User: Which surface of this target, a GNAT family acetyltransferase from Bacillales, does the minibinder cover?

Target: MSIRKATKRETQQIVGHSLHVLKEASMGHIPPKKEKALQMVSPFLSDGGYYLVYTDTDRDEIRGWIGIGSTTDYYTDKPVGIIPELYVLPQYRKHGIAEKLCTEALKHLRKSGFSVVQLNVFAGNAIKSFYQKLGFKEVTTLMEKNLD

Starting binder: SRERIRRRFRRFFRQFGGEVEMLADAIRRLREDGDDEDTREMIPALLEVIRQTLERLEQLFREMQ

Here is the predicted structure of the unmutated complex.
């Protein structure tokens, strides 16, 4: 098993899965449209972001992936690393793949000079506790009220 | 400011290029690797996203006048 940067072909395969990833991660907060899924992925890839893949070295089969990018923190105007996506195929879950991917992504971001890494978790998504166990802390919460 | 508008223009222009590259890759995959429903469905979605990014570039260019 290995973790490495996705090839161009592998990146295209991951992007093809973007609707499935959005449906699961958003917990119903985002309409499940292919255009929206692509709009969430294309900016970070166009700005020098990339995926790491977890593969079976014998078969070169992708079992999970994590996105790596950077952005400018709205409040501080400083560059920060981001993790816009983490996904493990359902049949390979509960084998520590997500933790291995996240740990490796943090190493990549540290080597790139980032001291802060940010990500978003939709309300109700159980992955929040996973990130908290890895040392992520809440910074802000987006609240909404329906007026109708 | 004009400098902020120019930075946004450059960012969306880079995004436009990346989206066009994604489209080219999807077309290539259909040709080389055979028909795949997920890849085939990406093409109309990519065209719509490219159209939207182009609209943003056009608006930013008008604001730079």
């Amino acid at each position: 098993m290995s973790i490495r940067k996705a090839t161009k072909r592998e990146t295209q395969q991951i992007v093809g899965h973007s609707l499935h990833v959005l449906k699961e991660a958003s917990m119903g907060h985002i309409p499940p449209k292919k255009e929206k899924a692509l709009q969430m992925v294309s900016p970070f890839l166009s700005d020098g972001g990339y995926y790491l893949v977890y593969t079976d070295t014998d078969r070169d089969e992708i079992r999970g992936w994590i996105g790596i990018g950077s952005t400018t923190d709205y409040y501080t105007d400083k560059p920060v690393g981001i993790i816009p996506e983490l996904y493990v195929l359902p049949q390979y879950r509960k084998h520590g793949i997500a933790e291995k991917l996240c740990t490796e992504a943090l190493k990549h971001l540290r080597k790139s000079g980032f001291s802060v890494v940010q990500l978003n978790v939709f309300a109700g998504n159980a992955i929040k506790s996973f990130y908290q166990k890895l040392g992520f802390k809440e910074v802000t919460t987006l609240m909404e009220k329906n007026l109708d | 400011s004009r400098e902020r508008i120019r930075r946004r223009f450059r960012r969306f222009f880079r995004q436009f290029g990346g989206e066009v590259e994604m489209l080219a890759d999807a077309i290539r995959r259909l040709r080389e690797d055979g028909d795949d429903e997920d890849t085939r469905e990406m093409i109309p979605a990519l065209l719509e996203v490219i159209r939207q990014t182009l609209e943003r570039l056009e608006q930013l260019f008008r604001e730079m006048q």

Model: A mostly helical face. Binder helix 1 runs past the target's K8, R9 and Q12 and its stretch from S42 to D47, while helix 2 lies against the target's K34, E35, L38 and Q39. All structures and outcomes here are computed, with verdicts coming from a score for the predicted interface rather than from an experiment. Each variant is compared with its parent, the best design so far.

User: What does F12K/A26Q do, in helix 1?

Model: It is predicted to be neutral, so the parent stays. Binder position 12 has no lasting contact either way. A26 only grazes the target's Q12, and glutamine finds no steady partner there. Binder M42 gains contact with the target's L38, without evident benefit.

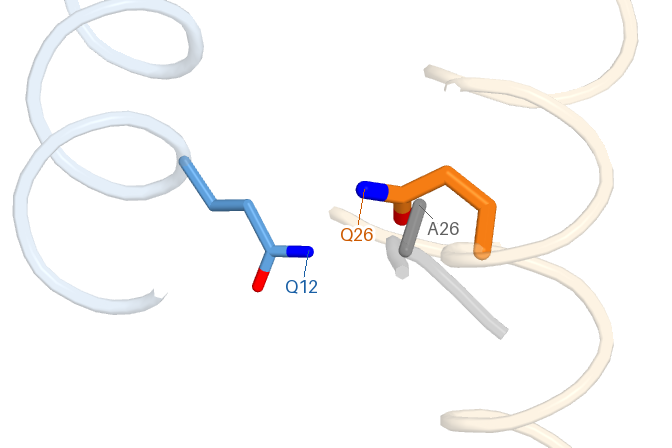
A26Q beside the target's Q12, with the old side chain gray, the new one orange and target residues blue. In every panel, a dashed line is a polar contact in that particular model; the text goes by what most predictions agree on, which may be fewer bonds.

User: And D33Y/A45H, one mutation in each helix?

Model: That variant is inferior by the score, and the model cannot place it reliably. Tyrosine removes the charge that pairs binder D33 with the target's R9, while histidine adds bulk where A45 nestles against the target's K34 and E35. Either could be responsible.

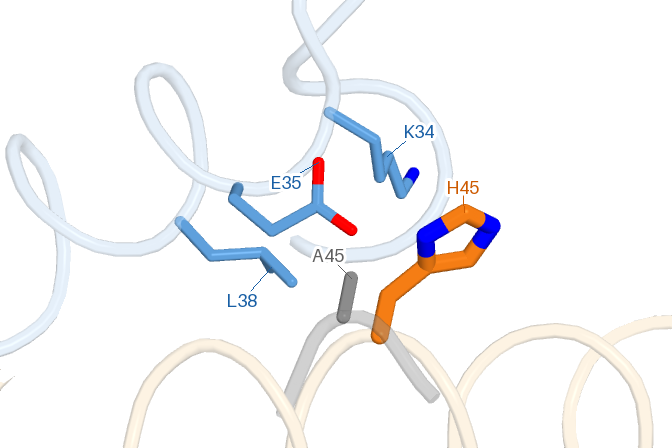
A45H with the target's K34, E35 and L38.

User: How about M22Q/A26K?

Model: The pair is predicted to be deleterious, with no dependable binding pose. Binder M22 rests on the target's S42 and L45, and a polar amide may be a poor substitute for its greasy side chain. Lysine at 26 also brings charge near the target's Q12, so the blame cannot be assigned.

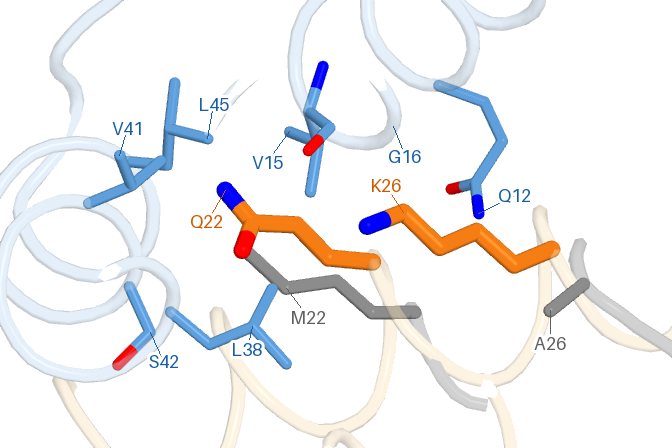
M22Q/A26K laid onto the parent's pose, with the target's Q12, V15, G16, L38, V41, S42 and L45.

User: What happens with E21Y/A45Q?

Model: By the score it is inferior, and its placement is uncertain. Binder E21 gives up the charge behind its salt bridge to the target's K8. Position 45 again grows beside the target's K34 and E35, where room may be short.

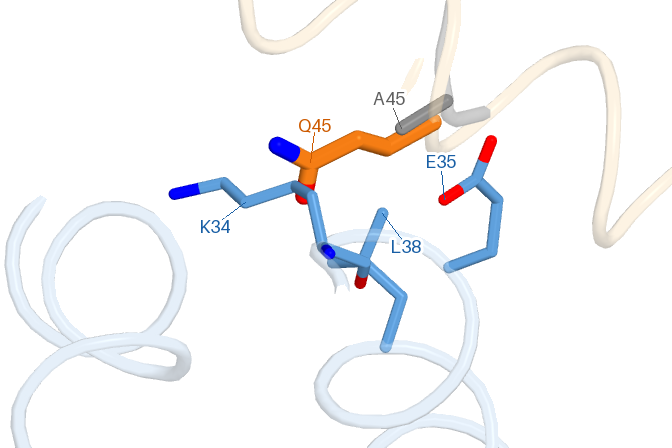
A45Q laid onto the parent's pose, near the target's K34, E35 and L38.

User: And E21W/M22Q?

Model: This too is predicted to be deleterious, and the model settles on no convincing pose. The binder loses both an acid facing the target's K8 and the methionine against its S42 and L45. The starting design remains the parent.

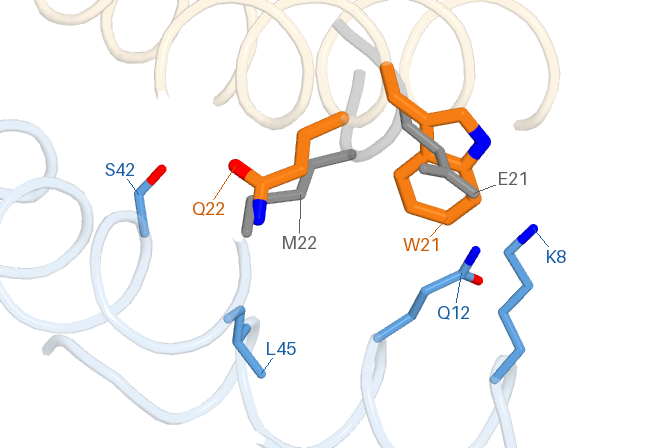
E21W/M22Q with the target's K8, Q12, S42 and L45.

User: What about I5E/F12M/A26F, all in helix 1?

Model: It is superior by the score and becomes the parent. Where alanine hardly reached the target's Q12, F26 lies against both Q12 and V15. Covering that valine with a nonpolar ring is a plausible source of the gain, though not an isolated one. Binder positions 5 and 12 have no steady contacts before or after.

Elsewhere, binder E41 forms a salt bridge with the target's K34, D25 leans on its K8 and M42 meets its L38, while M22 slips off its L45.

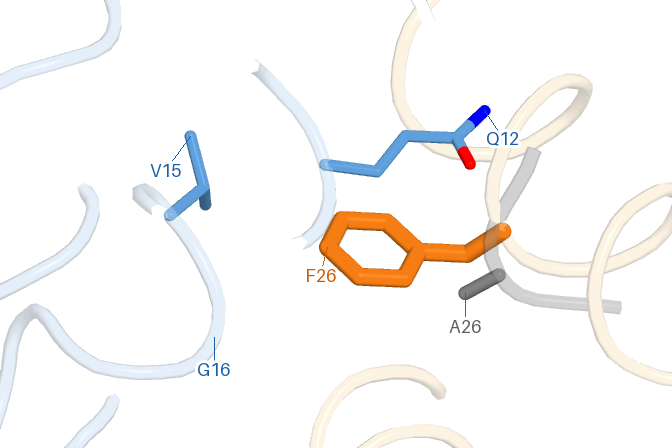
A26F with the target's Q12, V15 and G16.

User: How does R14Q/A45D fare?

Model: It is predicted to be strongly deleterious, leaving no trustworthy pose. Glutamine cannot reproduce the salt bridge from binder R14 to the target's D47. Aspartate at 45 puts a larger, negative side chain by the target's E35, which could repel it.

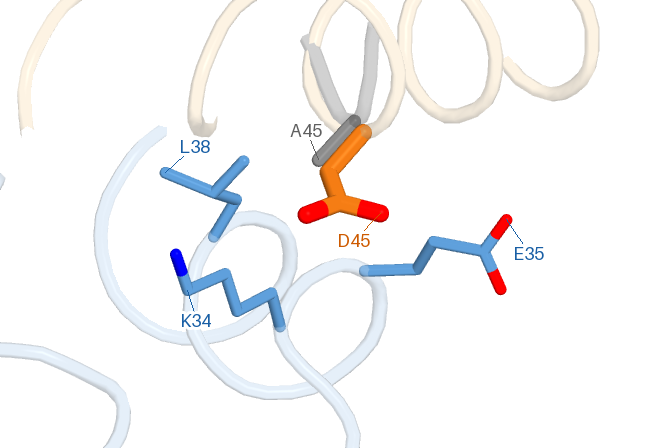
A45D with the target's K34, E35 and L38.

User: And Q15R/L46M?

Model: The variant is inferior by the score, with no well-defined pose. In the parent, binder Q15 sits on the target's P43 and L46 on its L38. A long, charged arginine or an unbranched methionine may fit these spots less well, but the two effects cannot be separated.

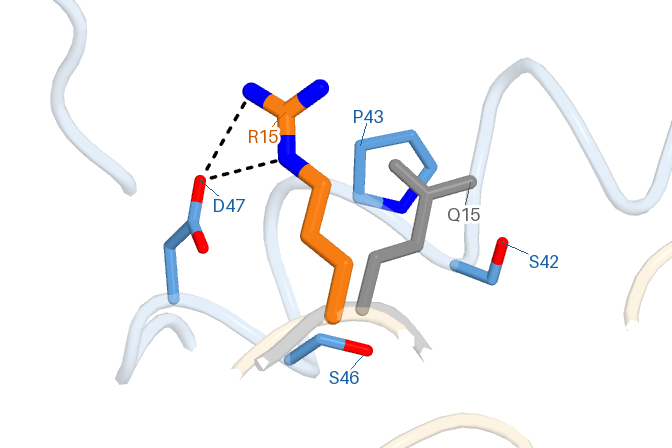
Q15R with the target's S42, P43, S46 and D47.

User: What does A24K/R29A do?

Model: It is predicted to be beneficial, and both mutations carry forward. Binder position 24 makes no regular contact as either residue. R29 only brushes the target's Q12 and Q13, and alanine still brushes Q12. These contacts do not explain the gain.

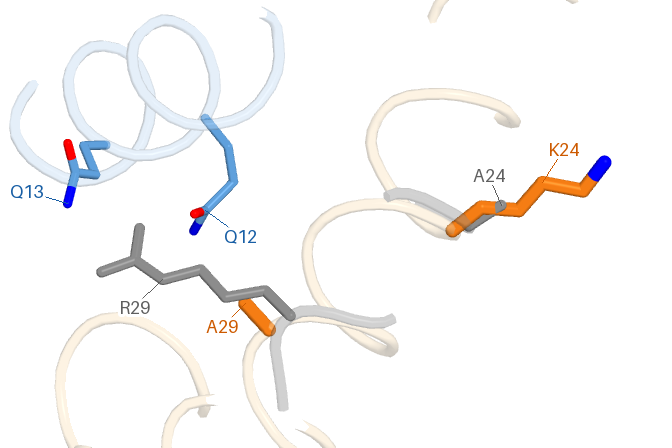
A24K/R29A near the target's Q12 and Q13.

User: How about E19Q/M22W?

Model: By the score it is far inferior. Binder Q19 keeps the glutamate's hydrogen bond to the target's S42 but loses the close packing there. Methionine at 22 touches the target's S42, whereas tryptophan spreads across V15, L38, V41, S42 and L45. Binder D25 stops leaning on the target's K8, so the big ring may be disturbing the helix's seating.

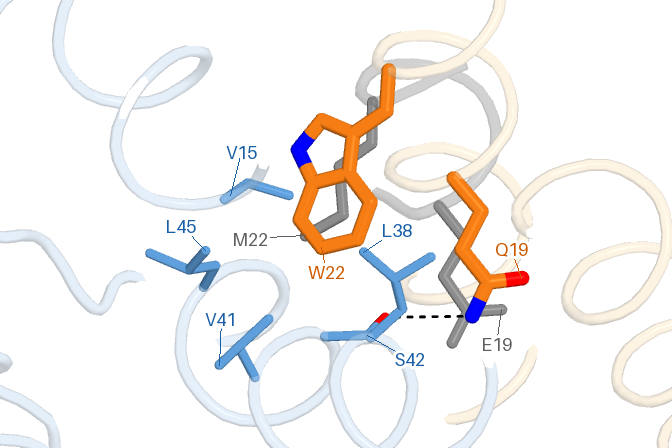
E19Q/M22W with the target's V15, L38, V41, S42 and L45.

User: And G18A/E19Q?

Model: It is predicted to be highly deleterious, and no reliable pose emerges. Binder G18 skims the target's S46, where even a methyl group might intrude. Position 19 again loses the carboxylate that hydrogen-bonds to the target's S42.

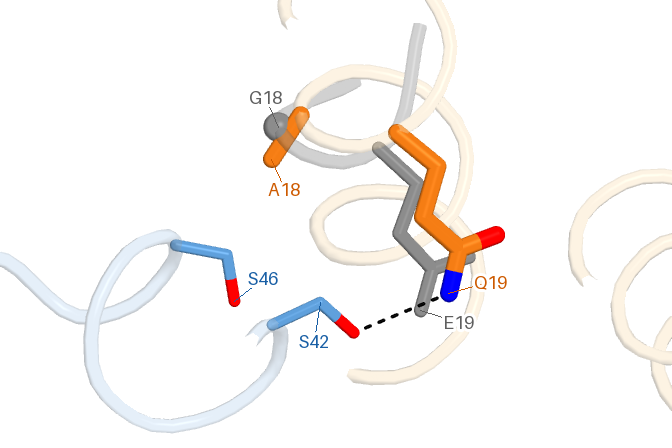
G18A/E19Q with the target's S42 and S46.

User: What about F16Y/D38E, one in each helix?

Model: This variant is superior by the score and takes over as parent. Binder D38 has no steady partner, but glutamate, one methylene longer, hydrogen-bonds to the target's H20. That extra reach is the likelier explanation, since position 16 makes no lasting contact as either aromatic, but neither mutation is tested alone.

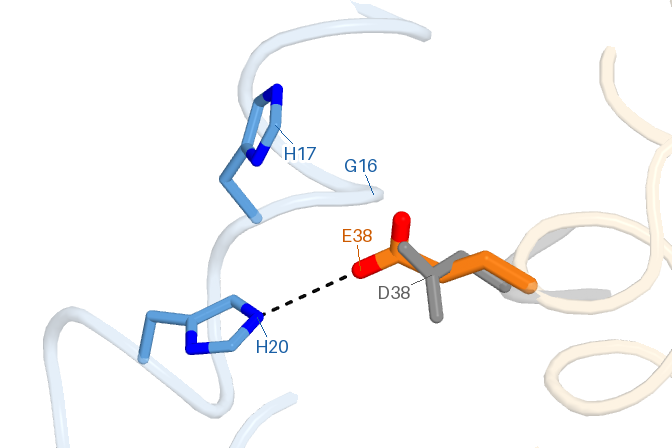
D38E with the target's G16, H17 and H20.

User: What happens with M22W/E48R?

Model: The pair is predicted to be strongly deleterious. In this parent, binder M22 touches the target's S42 and L45, and tryptophan adds V15, L38 and V41. Arginine at 48 keeps the glutamate's packing against the target's E35 and adds a salt bridge to it. The contacts look favorable and do not account for the drop.

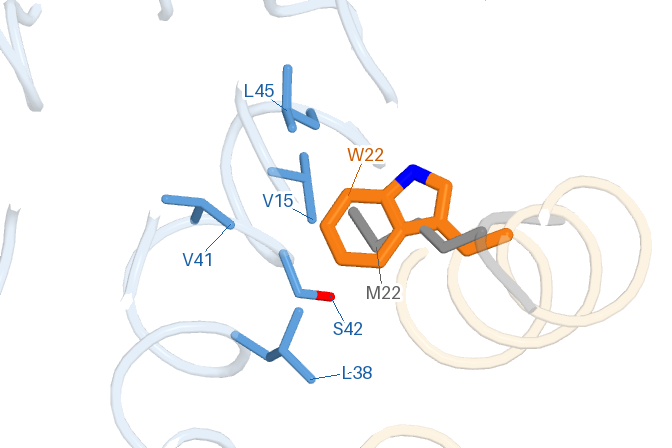
M22W with the target's V15, L38, V41, S42 and L45.

User: And G18A/M22W?

Model: It is far inferior by the score. Binder A18 presses on the target's S46, which glycine only skimmed, and W22 reaches the target's V15 and V41 as well as S42 and L45. Binder D25 loses its packing against the target's K8 and Q12, suggesting that added bulk shifts helix 1.

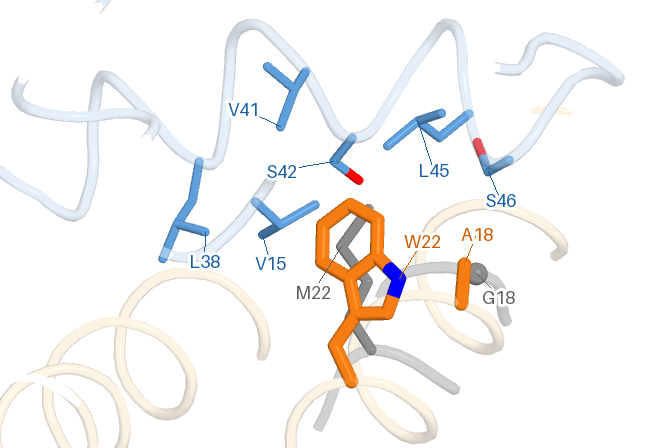
G18A/M22W with the target's V15, L38, V41, S42, L45 and S46.

User: How does R4K/L46W fare?

Model: It is predicted to be markedly deleterious. In the parent, binder R4 forms a salt bridge with the target's D77, which the shorter lysine does not keep. Tryptophan at 46 retains the leucine's contact with the target's L38 and extends to S42, which binder M22 loses, perhaps through crowding. Binder D25 gains a backbone hydrogen bond with the target's Q12, and M42 reaches its V15, but these evidently do not compensate.

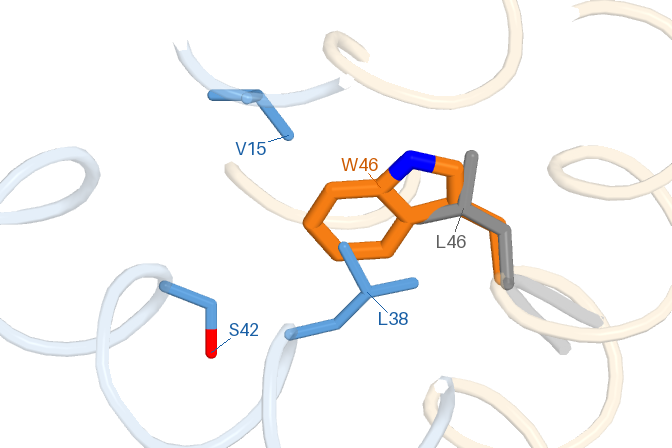
L46W with the target's V15, L38 and S42.

User: And E19Q/E48R?

Model: The score makes it far inferior. Binder Q19 loses the hydrogen bond and packing with the target's S42, only grazing S42 and S46. R48 again adds a salt bridge to the target's E35, but binder A45 leaves that residue, and D25 loses its salt bridge to the target's K8.

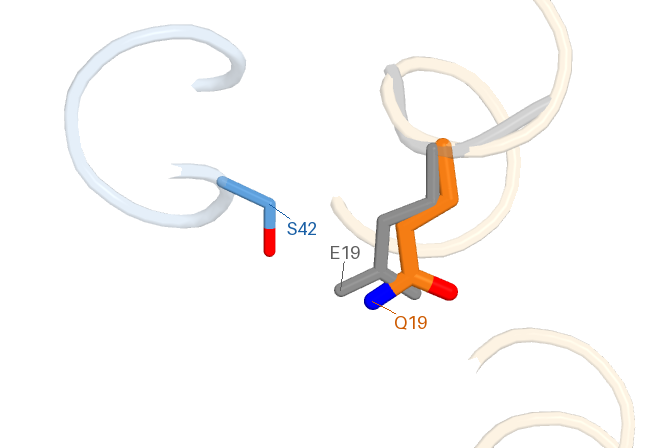
E19Q beside the target's S42.

User: Which design comes out best overall?

Model: The one carrying I5E/F12M/F16Y/A24K/A26F/R29A/D38E. It is far superior to the start by the score, and its interface is predicted with confidence.

Final binder: SRERERRRFRRMFRQYGGEVEMLKDFIRALREDGDDEETREMIPALLEVIRQTLERLEQLFREMQ

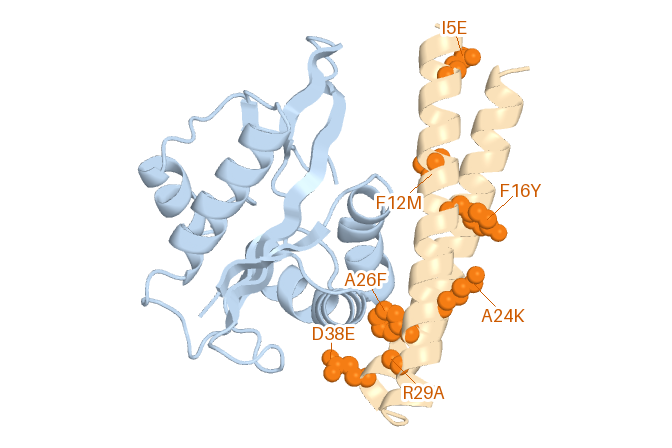
The whole final complex, with the target pale blue, the binder pale orange and side chains that differ from the start as orange spheres.

User: So what does this target want from a binder?

Model: The predictions favor a nonpolar center with closely fitted side chains. Binder F26 covers the target's Q12, V15 and G16, M22 lies on its S42 and L45, and M42, L46 and V49 gather around its L38. Small residues appear to suit binder positions 18 and 45.

Around that center, they favor complementary charges: binder R4 for the target's D77, R11 and R14 for its D47, and the acids D25, D33 and E41 for its K8, R9 and K34. Binder E19, E38 and Q52 supply hydrogen bonds to the target's S42, H20 and Q39, while Q15 rests on its P43.

Every variant with glutamine or tryptophan at binder position 22, glutamine at 19, alanine at 18, an aromatic at 21, arginine at 48, or a replacement for A45 or L46 is predicted to be deleterious. These mutations always come with others, so each is a suspect rather than a proven cause. Above all, the predictions discourage adding bulk simply to touch more of the target, especially around its S42.